# Fitting a helical minibinder to an HNH endonuclease domain protein

A surface that mixes nonpolar side chains, exposed backbone and charges of both signs poses a chemical problem: a binder must cover the greasy parts without leaving polar groups stripped of water and unpaired. The site considered here, formed by strands and loops of an HNH endonuclease domain protein from Myxococcota, was of this kind. All structures and changes in binding described below were computed, and none was measured.

Target sequence: MRNRTRRLLLWCAATDSTFALARQRDRTVLAGKCIHCKRKLAVDLEGNALSHETVEHIVPRTHGGTDAVENLAIACARCNQGKGVRQDPRPWSDPGLQAVIATLQARRAERMREPPEGLELPPRPGAPEPEPEADDGPVPRTGRKSRSRAASRRRKR

Starting binder, 65 residues: QDLLAEYDRAFEQAPYDPDTPEDALRIVRMAERFLRRAPPGSALARLLELFIRFYRSEYRRLVAQ

Predicted starting complex, target first:
Amino acid sequence: MRNRTRRLLLWCAATDSTFALARQRDRTVLAGKCIHCKRKLAVDLEGNALSHETVEHIVPRTHGGTDAVENLAIACARCNQGKGVRQDPRPWSDPGLQAVIATLQARRAERMREPPEGLELPPRPGAPEPEPEADDGPVPRTGRKSRSRAASRRRKR
Amino acid sequence: QDLLAEYDRAFEQAPYDPDTPEDALRIVRMAERFLRRAPPGSALARLLELFIRFYRSEYRRLVAQ
């Protein structure tokens, strides 16, 4: 993959059980559903979006969300922008934000699958942070919850 | 060559998102028929093999429900 976005899109489609191998007008794609509204979306086998497909961080980057595949989903541009404007800027403790994140995490987990056998994939994005279970060490509560990181992310939208 | 045109028509009409093991198997069988005609090692042959693997896996999942 020559582009981070294409890499993330392909991995999201490959690990989402609603995305199935299909032929759509001269292109071979993984065709599936938005994590929010379930509208039809598709990604080709090079990770190119066919229309308005976007990568969404379920836990937003401003709250410490990573590129681990479990934290990524395919959403249409409208739904991703809606979450990014209305939910992600809320404080981490906000019950509304927590409810949205929990709902999306449950949907993503329900959809999770191993990538199709034989599909060429770039390196897995956002290798999981080393699990602290063996060390009993929590993930530090650092500036990832600070408003200064939120300011740097407003330019995405 | 008409093979690519036949492939495009057949695969645009295939019953993707199968609800039954039989529908998944129909896609496998269709892809196998085209694979026998595809030049060995061609891009088309590789795509057909990918379809076969994917829909065989779907068949196994649907049978196991």

Initially, the binder's first helix lay beside target Arg23 and Asp26, while its third helix crossed target Leu21 and the loop from Pro116 to Leu119. Every mutation was made in the binder, and each variant was compared with its parent, the best design up to that point.

1. Glu12Pro replaced a first-helix glutamate that hydrogen-bonded to the backbone of target Arg25 and lay near target Asp26. The result was a predicted gain, and this variant became the parent. Proline made no lasting contact, but the binder shifted: its Asp17 paired with target Lys33, its Phe11 moved from target Arg23 to Ala22, and its Tyr16 lost a hydrogen bond. Relief of charge repulsion, the new placement or both may have helped.

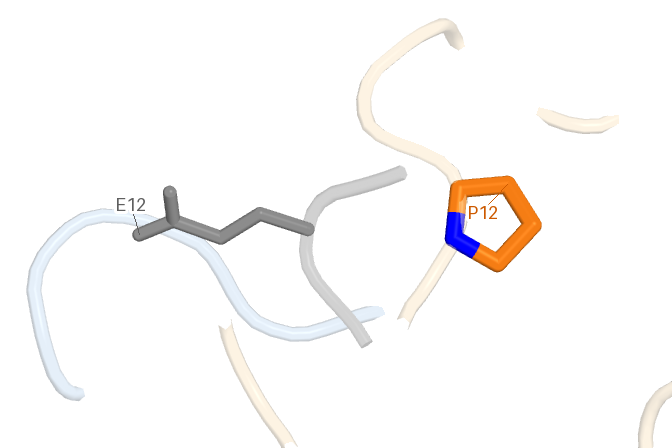
Glu12Pro, with the old binder laid onto the new pose, the old side chain gray and the new orange; target residues, blue in other close-ups, are too distant to appear. Here and below, any dashes link polar atoms that lie close in one sampled model; the discussion ignores those that don't recur across predictions.

2. Gln13Ala shortened a first-helix residue that had no steady target partner. Predicted affinity was essentially unchanged, and the parent was kept. Alanine also lacked a partner, consistent with a position outside the interface.

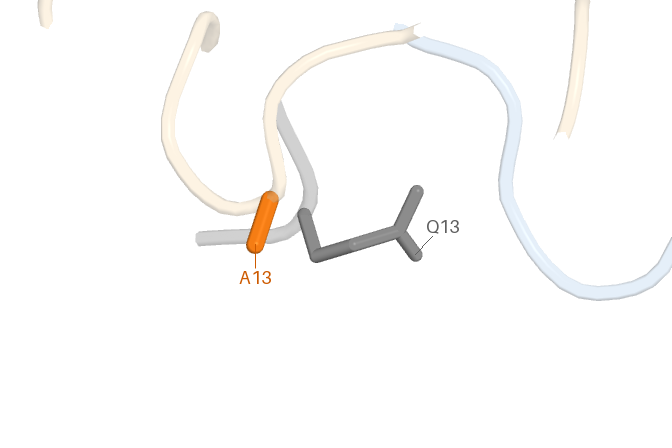
Gln13Ala, with no target residue near enough to draw.

3. Tyr7Phe/Ala14Met/Thr20Arg altered a tyrosine that grazed target Arg23 and two loop residues without stable contacts. The combination was expected to enhance affinity, and all three mutations were carried forward. The new side chains touched no more than the old. Elsewhere, binder Tyr55 gained contact with target Ala20, while the salt bridge to target Lys33 disappeared. These changes did not clearly explain the gain or single out a mutation.

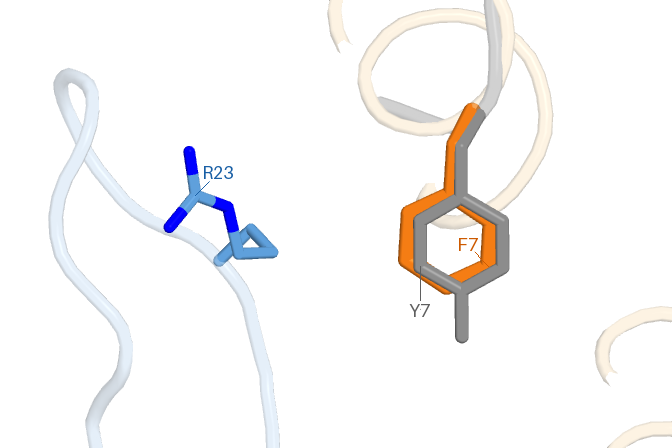
Tyr7Phe beside target Arg23.

4. In Leu4Val/Leu50Phe/Arg53Tyr, the original Leu4 brushed target Arg23, Leu50 rested on target Leu21 and Gly118, and Arg53 also met that glycine. A predicted loss followed, so the parent stood. Val4 still brushed the arginine, Phe50 additionally reached target Leu45 and Leu119, and Tyr53 only skimmed target Glu117. Broader contact at position 50 was evidently not enough to make the set favorable.

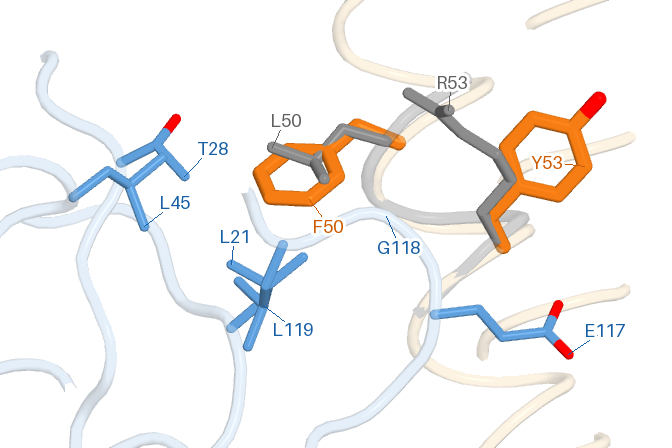
Leu50Phe and Arg53Tyr with target Leu21, Thr28, Leu45 and Glu117 to Leu119.

5. Asp8Asn/Leu47Arg/Glu58Ser replaced an aspartate paired with target Arg23, a leucine lying against target Arg23 and Thr28, and a glutamate paired with target Arg113. The predicted loss was large, and the variant was dropped. Asn8 hydrogen-bonded to target Arg23 and Asp26, and Arg47 to target Thr28, but Ser58 had no steady partner. Binder Phe54 also lost target Leu30 and Leu119. The new hydrogen bonds probably could not repay the missing salt bridges and packing.

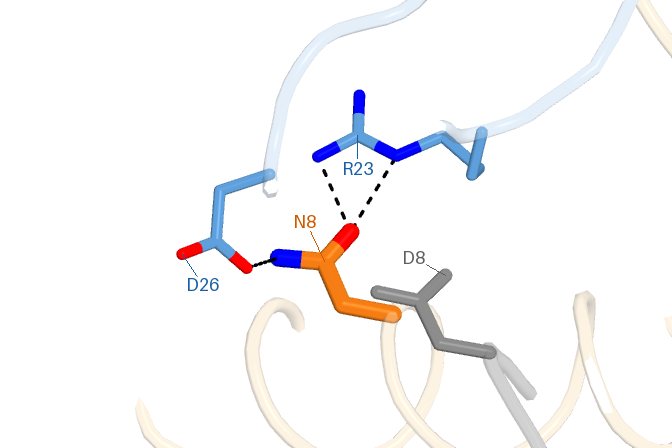
Asp8Asn with target Arg23 and Asp26.

6. Leu4Phe enlarged a side chain that only just reached target Arg23. Modelled binding stayed about level, and the parent was retained. The ring settled against that arginine while binder Phe51 lost touch with it, so one contact may simply have replaced another.

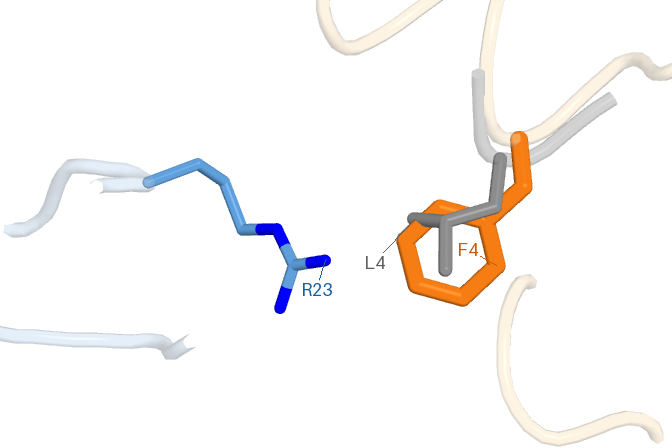
Leu4Phe beside target Arg23.

7. Leu50Ile moved the branch point of a third-helix side chain resting on target Leu21 and Gly118. No appreciable change in affinity was predicted, and leucine stayed. Isoleucine touched both more lightly, perhaps offset by new contacts of binder Phe51 with target Thr28 and binder Arg53 with target Glu117.

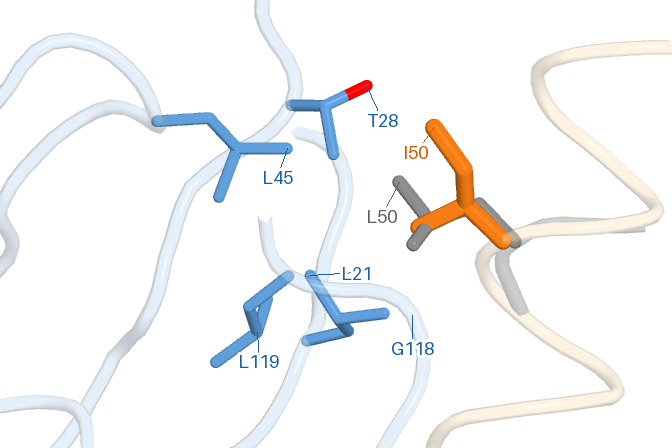
Leu50Ile among target Leu21, Thr28, Leu45, Gly118 and Leu119.

8. Leu47Val trimmed the residue lying against target Arg23 and Thr28. The mutation was predicted to be neutral and was not adopted. Valine scarcely reached either partner, suggesting that close packing here contributed little.

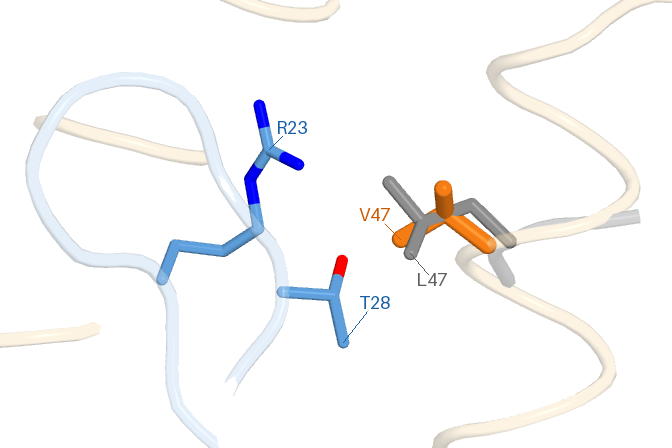
Leu47Val with target Arg23 and Thr28.

9. Leu50Phe, now alone, placed a ring where leucine had met target Leu21 and Gly118. Expected affinity was similar to that of the parent, which remained in place. Phenylalanine kept those partners and added target Leu45 and Leu119, while binder Arg53 left target Gly118. The position seemed to accept extra bulk without rewarding it.

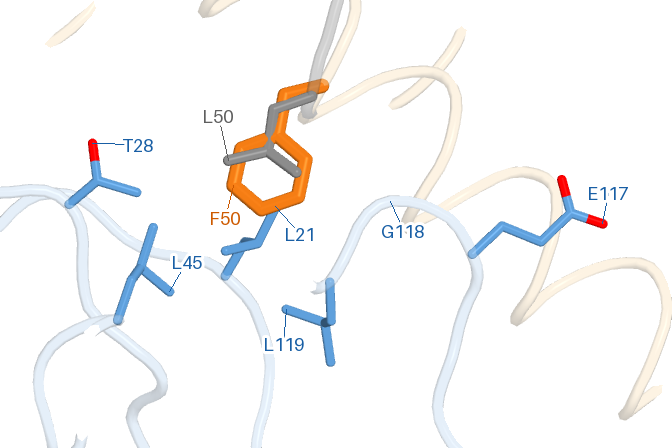
Leu50Phe among target Leu21, Thr28, Leu45 and Glu117 to Leu119.

10. Phe11Met/Leu47Phe/Tyr55Asn changed residues facing the target's strands. Phe11 had touched target Ala22, and Leu47 target Arg23 and Thr28; Tyr55 had covered target Ala20 and Leu21 and hydrogen-bonded to the latter's backbone. The set was expected to reduce affinity and was discarded. Phe47 preserved the leucine's contacts, but neither Met11 nor Asn55 held a partner. Losing tyrosine's combination of packing and hydrogen bonding was a plausible cause.

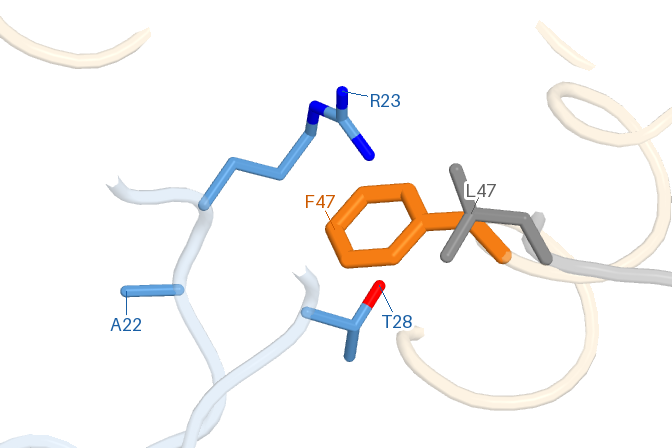
Leu47Phe with target Ala22, Arg23 and Thr28.

11. Glu58Leu removed the charge from a residue that lay against target Pro116 and formed a salt bridge with target Arg113. This single mutation brought a large predicted loss and was rejected. Leucine made no stable contact, and binder Phe54 again lost target Leu30 and Leu119. The salt bridge probably helped seat the third helix, and its removal could also account for much of the loss in variant 5.

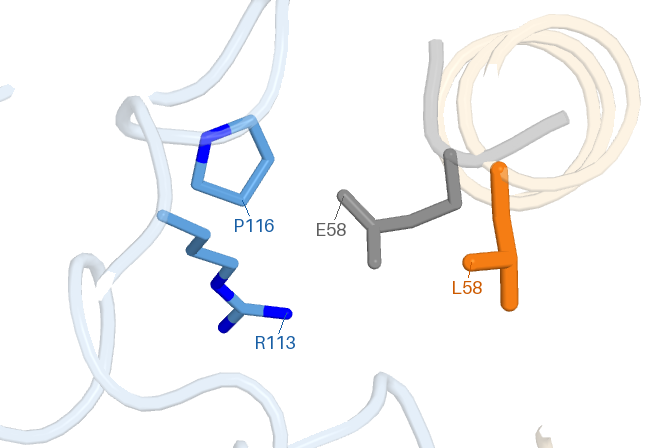
Glu58Leu with target Arg113 and Pro116.

12. Arg53Tyr by itself exchanged the side chain resting on target Gly118. Predicted binding hardly moved, so arginine was kept. Tyrosine leaned on target Glu117 instead, apparently an even trade. Since Leu50Phe was also neutral alone, the loss in variant 4 presumably arose from Leu4Val or from the mutations acting together.

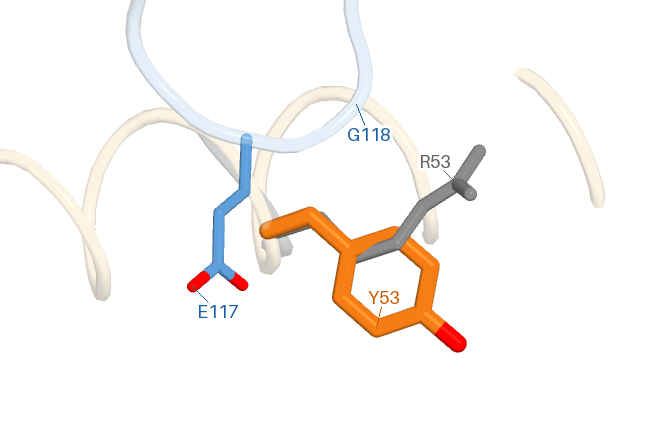
Arg53Tyr with target Glu117 and Gly118.

13. Pro18Leu/Ser57Ala/Arg60Lys replaced a proline grazing target Ser17, a serine that touched target Pro116 and hydrogen-bonded to the backbone of target Glu117, and an arginine paired with that glutamate. The outcome was a predicted loss, leaving the parent in place. None of the new residues engaged the target steadily, and binder Tyr16 changed partners. Losing both polar links to target Glu117 was a likely cause, although neither was removed separately.

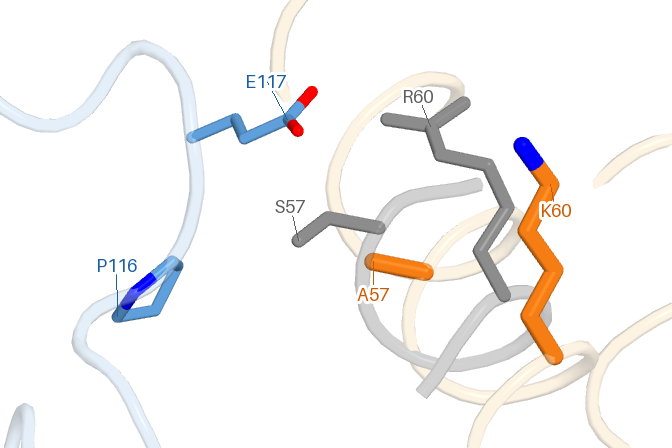
Ser57Ala and Arg60Lys with target Pro116 and Glu117.

14. Phe7Glu put an acid in place of a ring that lightly touched target Arg23. It was expected to reduce affinity and was not kept. Glu7 formed a salt bridge with the arginine, but binder Phe11 lost target Ala22. The ring may have supported the first helix's placement, and an exposed ion pair often yields little because both charges are already well solvated.

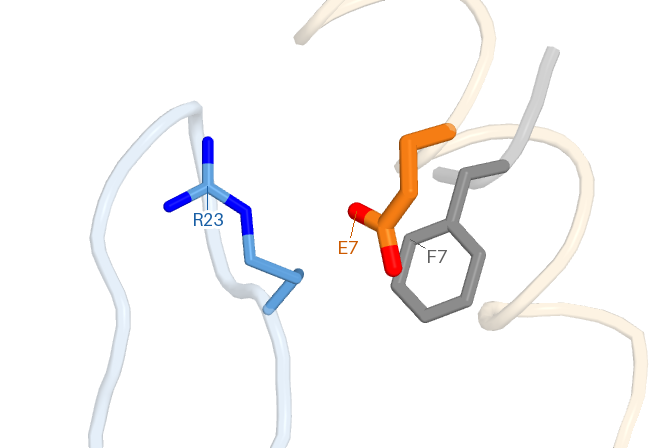
Phe7Glu beside target Arg23.

15. Leu4Lys introduced a positive charge where leucine had brushed target Arg23. Computed affinity was about the same, and the parent continued. Lysine paired with target Asp26 but also approached target Arg23, so attraction and repulsion may have cancelled.

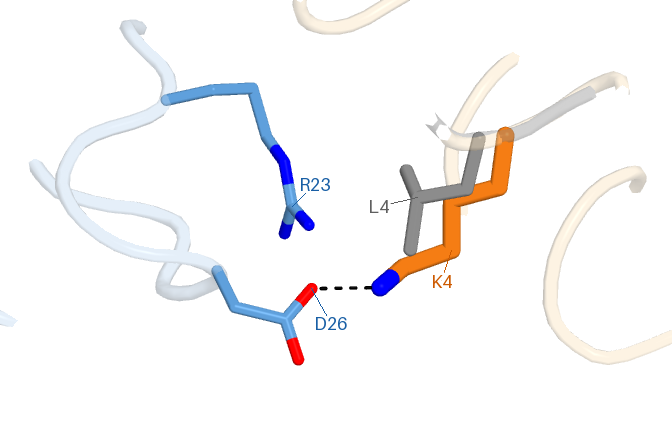
Leu4Lys with target Arg23 and Asp26.

16. Asp8Glu/Glu58Arg/Arg60Tyr altered the salt-bridge partners of target Arg23, Arg113 and Glu117, respectively. The variant was set aside with a predicted loss. Glu8 preserved the aspartate's interactions, whereas Arg58 merely grazed target Ser17 and Arg113, and Tyr60 had no steady contact. The broken ion pairs probably mattered, though the contacts did not explain why this loss was milder than that from Glu58Leu.

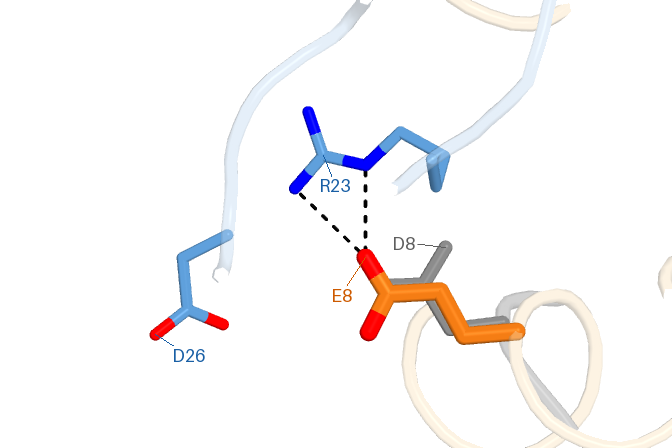
Asp8Glu with target Arg23 and Asp26.

17. Phe11Met alone substituted a flexible chain for the ring on target Ala22. Predicted affinity held roughly steady, and the parent was retained. Methionine only skimmed target Leu21, so the ring appeared dispensable. This strengthened the case against Tyr55Asn in variant 10 without isolating it.

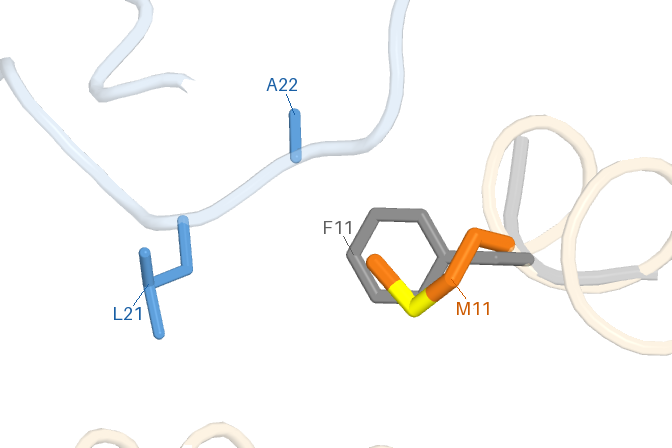
Phe11Met with target Leu21 and Ala22.

The best design was variant 3, carrying Tyr7Phe/Glu12Pro/Ala14Met/Thr20Arg. It showed a large predicted gain over the start and a confidently modelled interface, although none of its mutated side chains made substantial contact with the target.

Final sequence: QDLLAEFDRAFPQMPYDPDRPEDALRIVRMAERFLRRAPPGSALARLLELFIRFYRSEYRRLVAQ

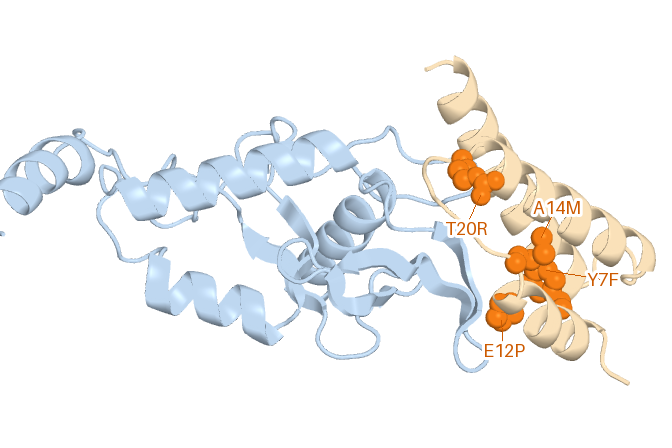
The final complex, with the target pale blue, the binder pale orange and side chains that differ from the start as orange spheres.

The predictions favored a third helix with a nonpolar center and specific polar contacts near its end. Binder Phe51, Phe54 and Tyr55 covered the target strand around Leu21, with Tyr55 also bonding to its backbone; the two phenylalanines were never varied, so their importance was inferred from contacts alone. The clearest preference was for glutamate at binder position 58, opposite target Arg113. Combined mutations also supported keeping Tyr55, along with Ser57 and Arg60 as partners for the backbone and side chain of target Glu117.

On the first helix, an acid at position 8 maintained the pairing with target Arg23, while the predictions preferred phenylalanine to glutamate at 7 and proline to glutamate at 12. Binder positions 4, 11, 13, 47, 50 and 53 tolerated the single mutations tried, without predicted benefit. The changes to avoid were those that gave up the third helix's salt bridges and hydrogen bonds to the target backbone, even when new contacts appeared elsewhere.